# Nanobody design against a halobacterial cupin

A tryptophan on a loop near the N terminus was the most distinctive residue of the site on this target, a cupin from Halobacteria. The surrounding strands and loops mixed hydrophobic side chains with acidic ones, and the binder was a 126-residue nanobody. Nothing was tested at the bench, so structures and effects on binding alike were a model's predictions.

Target sequence: MGYDTVAKTDPESVIDEEWGGMWFLKDELGTEELGISVLELEPDGKGLEHDETDSGQEEVYYVVAGTVDIELDDADETVTLGTDDAIRLDAGETRQIHNRSDERAKLVLVGAPL

Starting nanobody: QVQLVETGGGLVQPGGSLRLSCTASGFTLKFFDTRWVRQAPGKGLEWLSGIEALDGATTYADSVKGRFTISRDNAKNTLYLQMNSLQPDDTAVYFCAADAASEYMVFRSDDDGEYWGQGTQVTVSS

Folding the sequences together gives this model.
């Protein structure tokens, strides 16, 4: 039996924090079945367009604060998520996240299986 | 704010060695796919060597395999190219470049996550 904890600030952000940040929590927690991360985006910030075909992971994005747009290129759709909204993405769904609002956005991202 | 700066170029005799450095600022180099590219006078760009982001896998063009060694020092946020057995055909401007490797990286809307240095001149004089 056991447990592990992490604060978001324990791992290093993988990017310059001027436009947001991305903190991977998996290694500090020692998770074996799922990945969990925090993503923050300043206004006018964006992520890269991508899918998870190589990993095979199903992903969920959950909005903790703010509002984001998720562009789904294959479907030619944009989904707007506000606070406490979530989206589930199949591994093959091409997605790109944007913060087109005037507030910093914060999300929790979960992907499985590892 | 985001910058790559190459240093270590210069004049060297055939058979000599040089070590190029490329220091990144404004971003963390280990999360990018990184590479060295050169442009000889009157020629196009030639890819030489690369390091994949987190796993550190290295690759080399056949033209430099065995003579050049790419490496990265994450603590110094610096990419290196050790060049041995230099020949006049190696005369070129050498560039480092970095491309975002993680889909989770965040950028300003007008930033595509591809960065280039200004280049450093290497001249091999017979």
């Amino acid at each position: 039996m056991g447990y592990d904890t992490v604060a978001k600030t324990d791992p290093e952000s993988v990017i310059d924090e001027e436009w947001g940040g991305m903190w991977f929590l998996k290694d500090e927690l020692g998770t074996e079945e799922l990945g969990i991360s925090v993503l923050e985006l300043e206004p006018d910030g964006k992520g890269l367009e991508h899918d998870e075909t190589d990993s095979g992971q199903e992903e969920v994005y959950y909005v903790v604060a703010g509002t984001v747009d998720i562009e789904l290129d294959d479907a030619d759709e944009t989904v707007t998520l506000g606070t406490d909204d979530a989206i589930r993405l199949d591994a093959g769904e091409t997605r790109q996240i944007h913060n087109r609002s005037d507030e910093r956005a914060k999300l929790v991202l979960v992907g499985a299986p590892l | 704010q985001v910058q790559l700066v190459e240093t270590g170029g210069g004049l060297v005799q055939p058979g000599g060695s040089l070590r190029l450095s490329c220091t990144a600022s404004g971003f963390t180099l280990k999360f990018f796919d990184t590479r060295w590219v050169r442009q000889a006078p009157g020629k196009g760009l030639e890819w030489l060597s690369g390091i994949e982001a987190l796993d550190g896998a290295t690759t080399y063009a056949d033209s430099v395999k065995g003579r050049f060694t790419i490496s990265r020092d994450n603590a110094k946020n610096t990419l290196y190219l050790q060049m041995n057995s230099l020949q006049p055909d190696d005369t070129a401007v050498y560039f480092c470049a970095a491309d975002a490797a993680s889909e989770y990286m965040v950028f300003r809307s007008d930033d595509d996550g591809e960065y280039w240095g200004q280049g450093t001149q290497v001249t091999v004089s017979s």

Numbering ran sequentially along each chain, with no antibody scheme. Every mutation was in the binder, and each candidate was compared with the parent sequence, the best design up to that point.

## The central stretch of CDR3

The first candidate, V106D, ranked lower than the starting nanobody. It put a charge in place of a small hydrophobic side chain, but neither version could be placed reliably on the target, so no contact explained the loss.

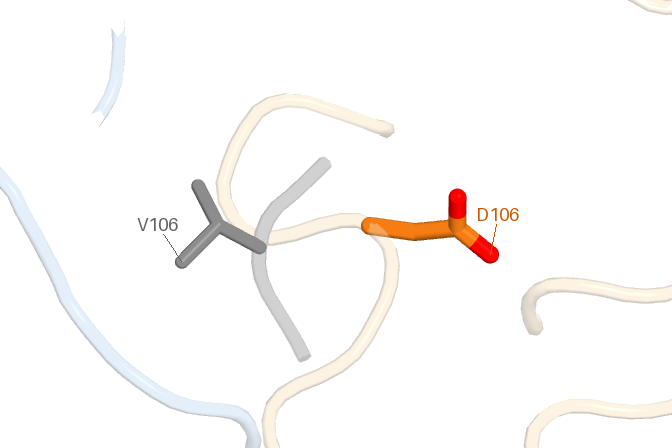
V106D, with the old binder laid onto the new pose, the old side chain gray and the new one orange; target residues, blue in close-ups, were too distant to draw. In every panel, a dashed line is a polar contact in that particular model; the description keeps to bonds found in a majority of the models.

E103Y with R108D was disfavored by the calculation. One mutation traded an acid for an aromatic ring and the other reversed a charge. The pose stayed uncertain, and their effects could not be separated.

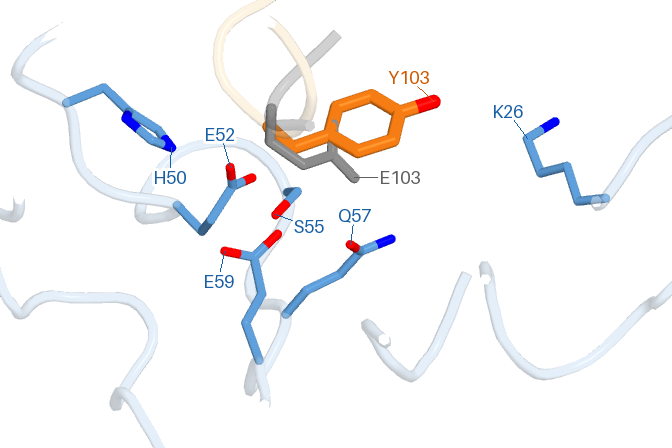
E103Y, with the old binder overlaid on the new pose, near target K26, H50, E52, S55, Q57 and E59.

Pairing E103V with Y104K left the ranking about the same, and the parent sequence was kept. The loop lost an acid and a ring and gained a positive charge without settling on the target.

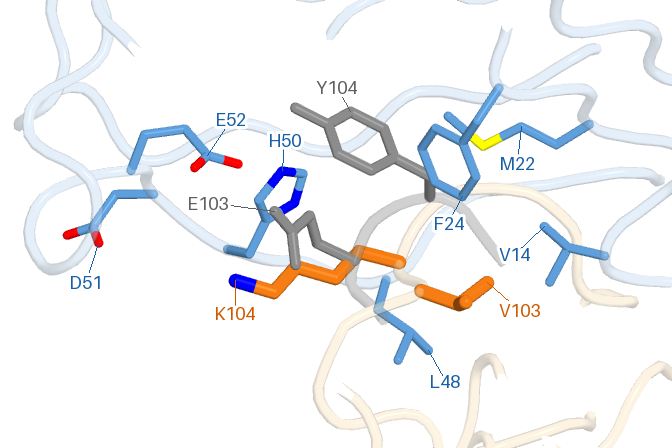
Y104K and E103V among target V14, M22, F24, L48, H50, D51 and E52.

A100W was predicted to impair binding. The much larger side chain offered more hydrophobic surface, yet no dependable binding geometry emerged.

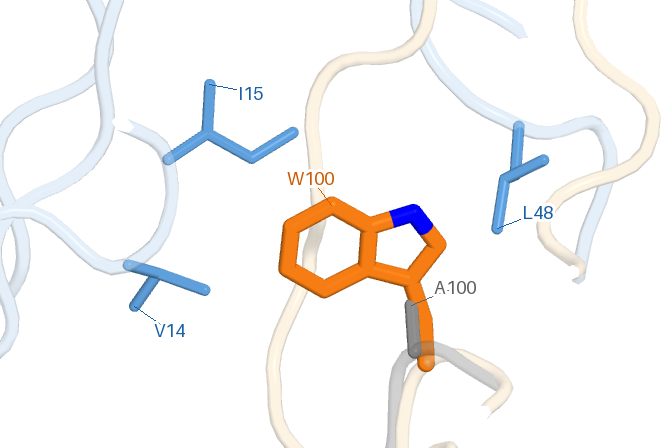
A100W, with the old binder overlaid on the new pose, near target V14, I15 and L48.

R108Y on its own gave a predicted loss. A flexible cation became a neutral ring, though with the complex still undefined, the cause remained open.

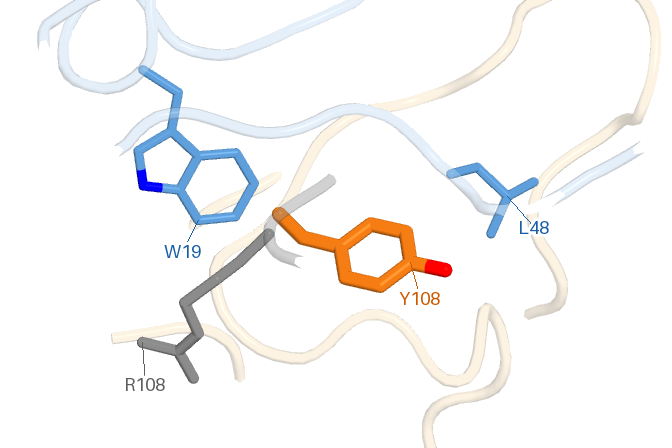
R108Y, with the old binder overlaid on the new pose, near target W19 and L48.

The candidate carrying S102V and F107W ranked lower. Both mutations added bulk to CDR3, but there was no trustworthy pose in which to judge either.

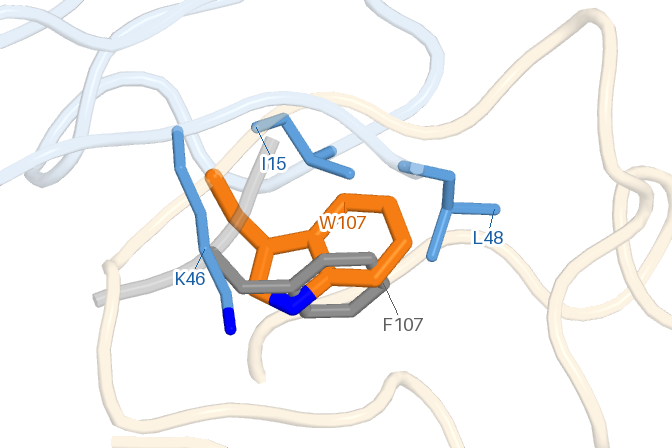
F107W beside target I15, K46 and L48.

The calculation disfavored F107T with R108V. Short, branched side chains replaced a ring and a long cation, and the nanobody's placement remained unresolved.

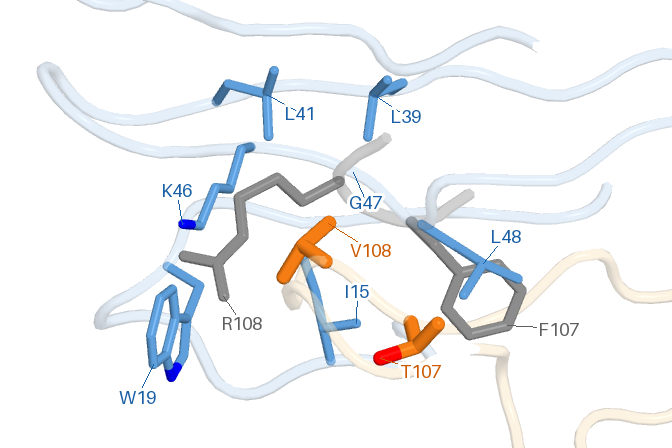
F107T and R108V, with the old binder overlaid on the new pose, near target I15, W19, L41, K46 and L48.

E103Q with V106G was expected to impair binding. Glutamine removed a charge and glycine may have loosened the loop, but no reliable contacts tied the loss to either.

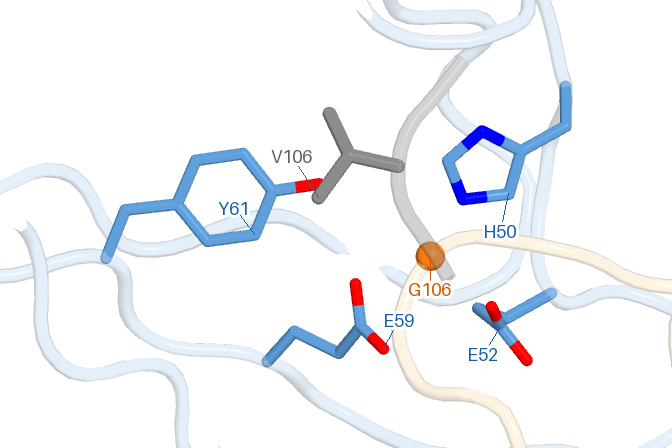
V106G, with the old binder overlaid on the new pose, near target H50, E52, E59 and Y61.

A100P ranked far higher and became the parent sequence. The nanobody now took a well-defined pose, with its P100 resting against target L48. Proline restricts the backbone, so it plausibly held CDR3 in a shape that suited the site. The earlier loss with tryptophan here suggested that shape mattered more than added hydrophobic surface.

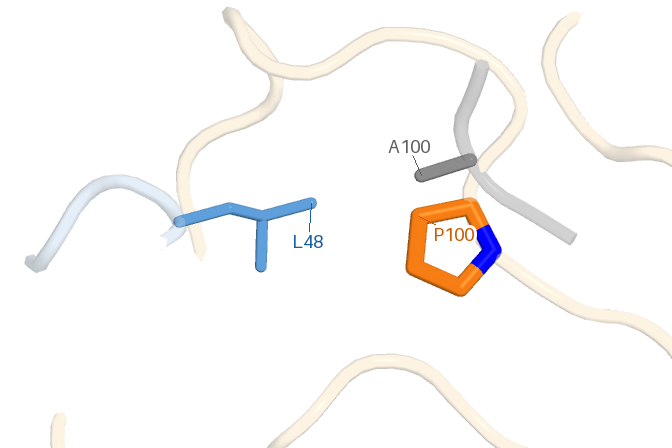
A100P beside target L48.

## CDR3 position 103

E103K was predicted to improve binding and was carried forward. The binder's glutamate had lain against target H50, close to the like charge of target E52. Lysine kept the H50 contact and formed a salt bridge with E52, so the gain probably came from turning repulsion into attraction. Earlier candidates had removed this acid without benefit, but they lacked P100, carried second mutations and put no positive charge at this position.

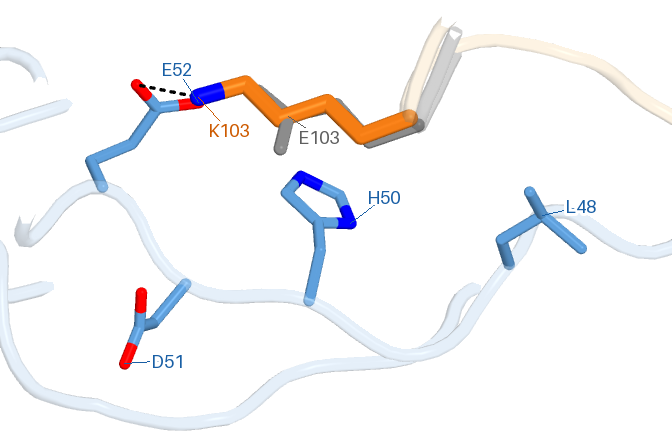
E103K beside target L48, H50, D51 and E52.

## CDR1 and the aromatic residues of CDR3

T28R in CDR1, together with F107W, produced a large predicted loss. In the parent sequence, the backbone of binder T28 hydrogen-bonded to target D16, while binder F107 paired its backbone with target K46 and leaned on target L48. The candidate had no reliable pose. Tryptophan at 107 had now appeared in two losses, hinting at excess bulk, although it was never tried alone.

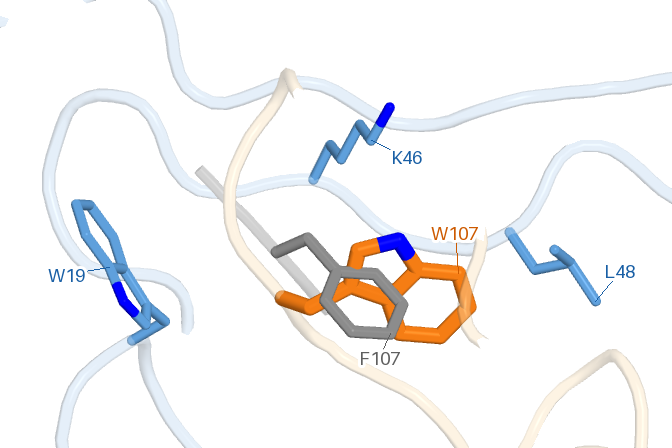
F107W beside target W19, K46 and L48.

Y104M with R108Y ranked far lower. Binder Y104 had nestled against target M22 and F24, and binder R108 had lain against the loop tryptophan, target W19. With both replaced, the pose became uncertain. Losing the ring at 104 or the cation beside the tryptophan could each have contributed.

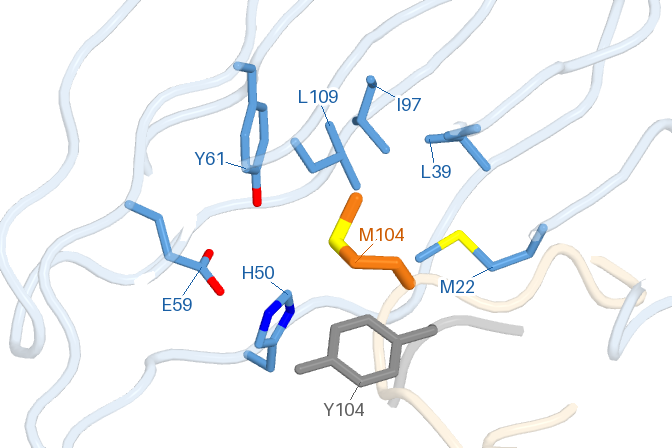
Y104M among target M22, L39, H50, E59, Y61, I97 and L109.

F32Y with F107V was favored by the calculation, and both entered the parent sequence. Binder F32 had made no lasting contact, and the tyrosine only grazed target D16. Valine at 107 preserved the backbone hydrogen bond with target K46 and packed against that residue instead of L48.

Elsewhere in the loop, binder Y104 gained contacts with target H50 and L109 and a hydrogen bond to target E59. The smaller residue at 107 may have let CDR3 seat differently, but neither mutation was isolated. Similarly sized threonine had been part of a loss before P100 was present, so small size was no guarantee.

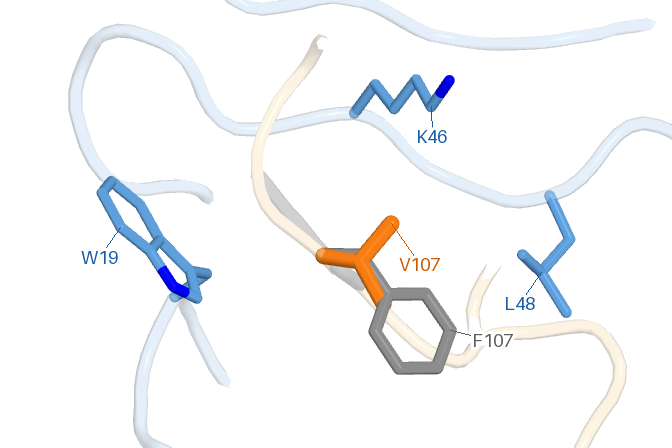
F107V beside target W19, K46 and L48.

Combining G26K with Y104F was predicted to impair binding severely. Binder G26 had only brushed target E18, and lysine found no steady partner. Binder Y104 had packed among target M22, F24, H50 and L109 while hydrogen-bonding to E52 and E59. Phenylalanine kept most of that packing, exchanging target F24 for Y61, but lost the hydrogen bonds. The missing hydroxyl was the likelier cause in this partly acidic pocket, though G26K could not be excluded.

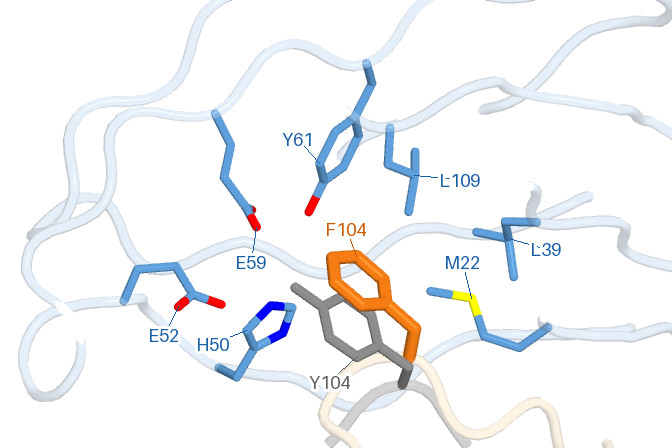
Y104F among target M22, L39, H50, E52, E59, Y61 and L109.

## CDR2 and the far end of CDR3

A53G in CDR2 and E114N in CDR3 together gave a predicted gain, and both were retained. Neither position touched the target consistently, before or after. Binder Y104 even lost its packing with target L109, as did binder V107 with target K46, so the contacts did not explain the result. Shedding a negative charge against an acidic target, or relaxing CDR2, were possibilities only.

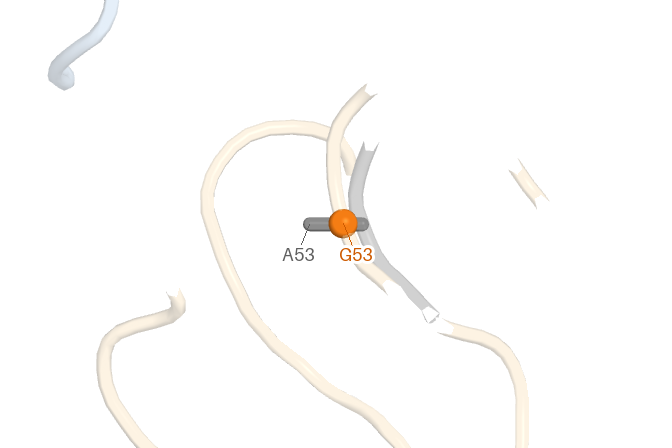
A53G, with no target residue near enough to draw.

## CDR3 beside target W19 and E52

R108K ranked level with the parent sequence and was not adopted. Lysine lay against target W19 as arginine had and added a salt bridge with target D44, while binder K103 gained a hydrogen bond to the backbone of target D51. The extra polar contacts brought no clear predicted benefit, perhaps because they merely replaced interactions with water.

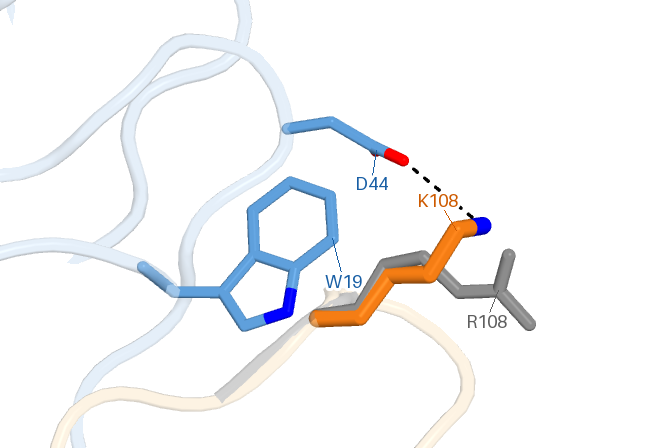
R108K beside target W19 and D44.

K103H with R108Y was strongly disfavored. Binder K103 had contacted target H50 and bridged to E52, and binder R108 had contacted target W19, but the candidate could no longer be placed with confidence. Histidine, shorter and mostly neutral, would be a poor substitute in that salt bridge. However, every candidate containing R108Y had ranked lower, including the single mutant, so histidine could not take the blame alone.

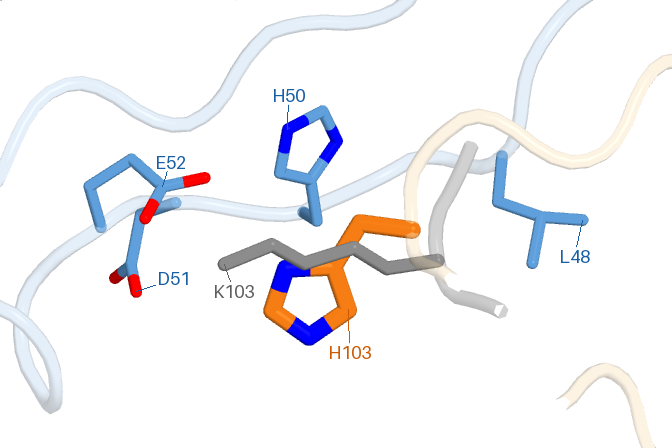
K103H beside target L48, H50, D51 and E52.

K103R made no appreciable difference to the ranking, so lysine stayed. Arginine preserved the contact with target H50 and the salt bridge with E52, and also packed against E52, while binder Y104 regained target L109. Either long, positive side chain appeared to serve here.

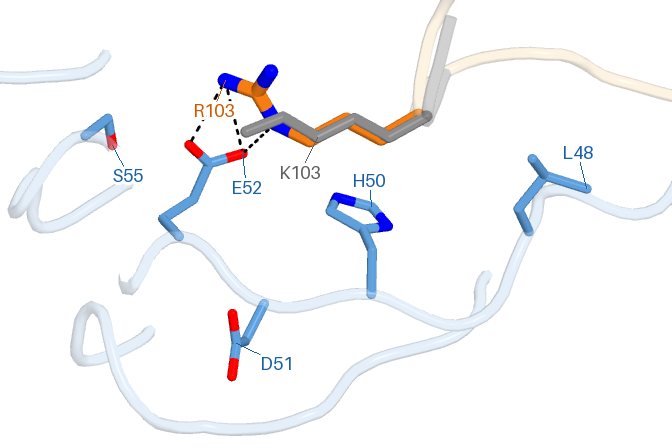
K103R beside target L48, H50, D51, E52 and S55.

## The whole interface

The best design carried F32Y, A53G, A100P, E103K, F107V and E114N. It ranked far higher than the starting nanobody, and its interface was predicted with confidence.

Final nanobody: QVQLVETGGGLVQPGGSLRLSCTASGFTLKFYDTRWVRQAPGKGLEWLSGIEGLDGATTYADSVKGRFTISRDNAKNTLYLQMNSLQPDDTAVYFCAADPASKYMVVRSDDDGNYWGQGTQVTVSS

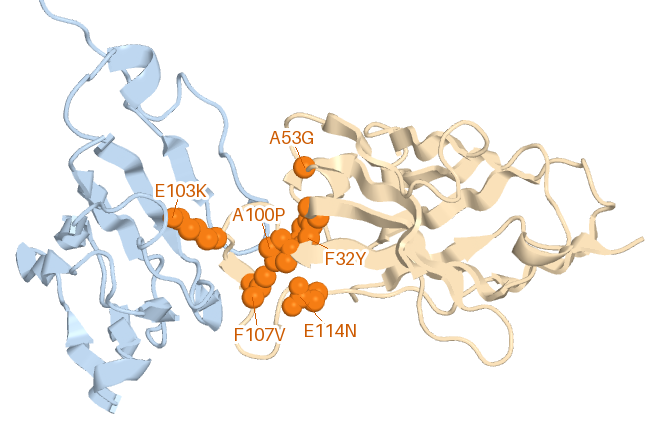
The final complex, with the target pale blue, the binder pale orange and the side chains that differed from the start as orange spheres.

CDR3 carried most of the modelled interface. Binder M105, V107 and S109 made backbone-to-backbone hydrogen bonds with target L48, K46 and D44, respectively, and the backbone of binder D111 also bonded to K46. Binder V106 sat among target I15, W19, L41, G45 and K46, a largely nonpolar setting consistent with the early losses involving aspartate and glycine. Binder T28, F31, L54 and M105 met the target loop from V14 to D16.

The predictions favored a binder with proline at 100 against target L48, lysine or arginine at 103 for target E52, and tyrosine at 104, whose ring met target M22, F24 and H50 while its hydroxyl reached E52 and E59. They also favored keeping a hydrophobic valine at 106 and a long cation at 108 against target W19, with valine at 107 supported only alongside F32Y. They argued against tryptophan at 100, aspartate at 106 and tyrosine at 108 and, on the weaker evidence of paired mutations, against tryptophan at 107 or giving up the tyrosine hydroxyl at 104.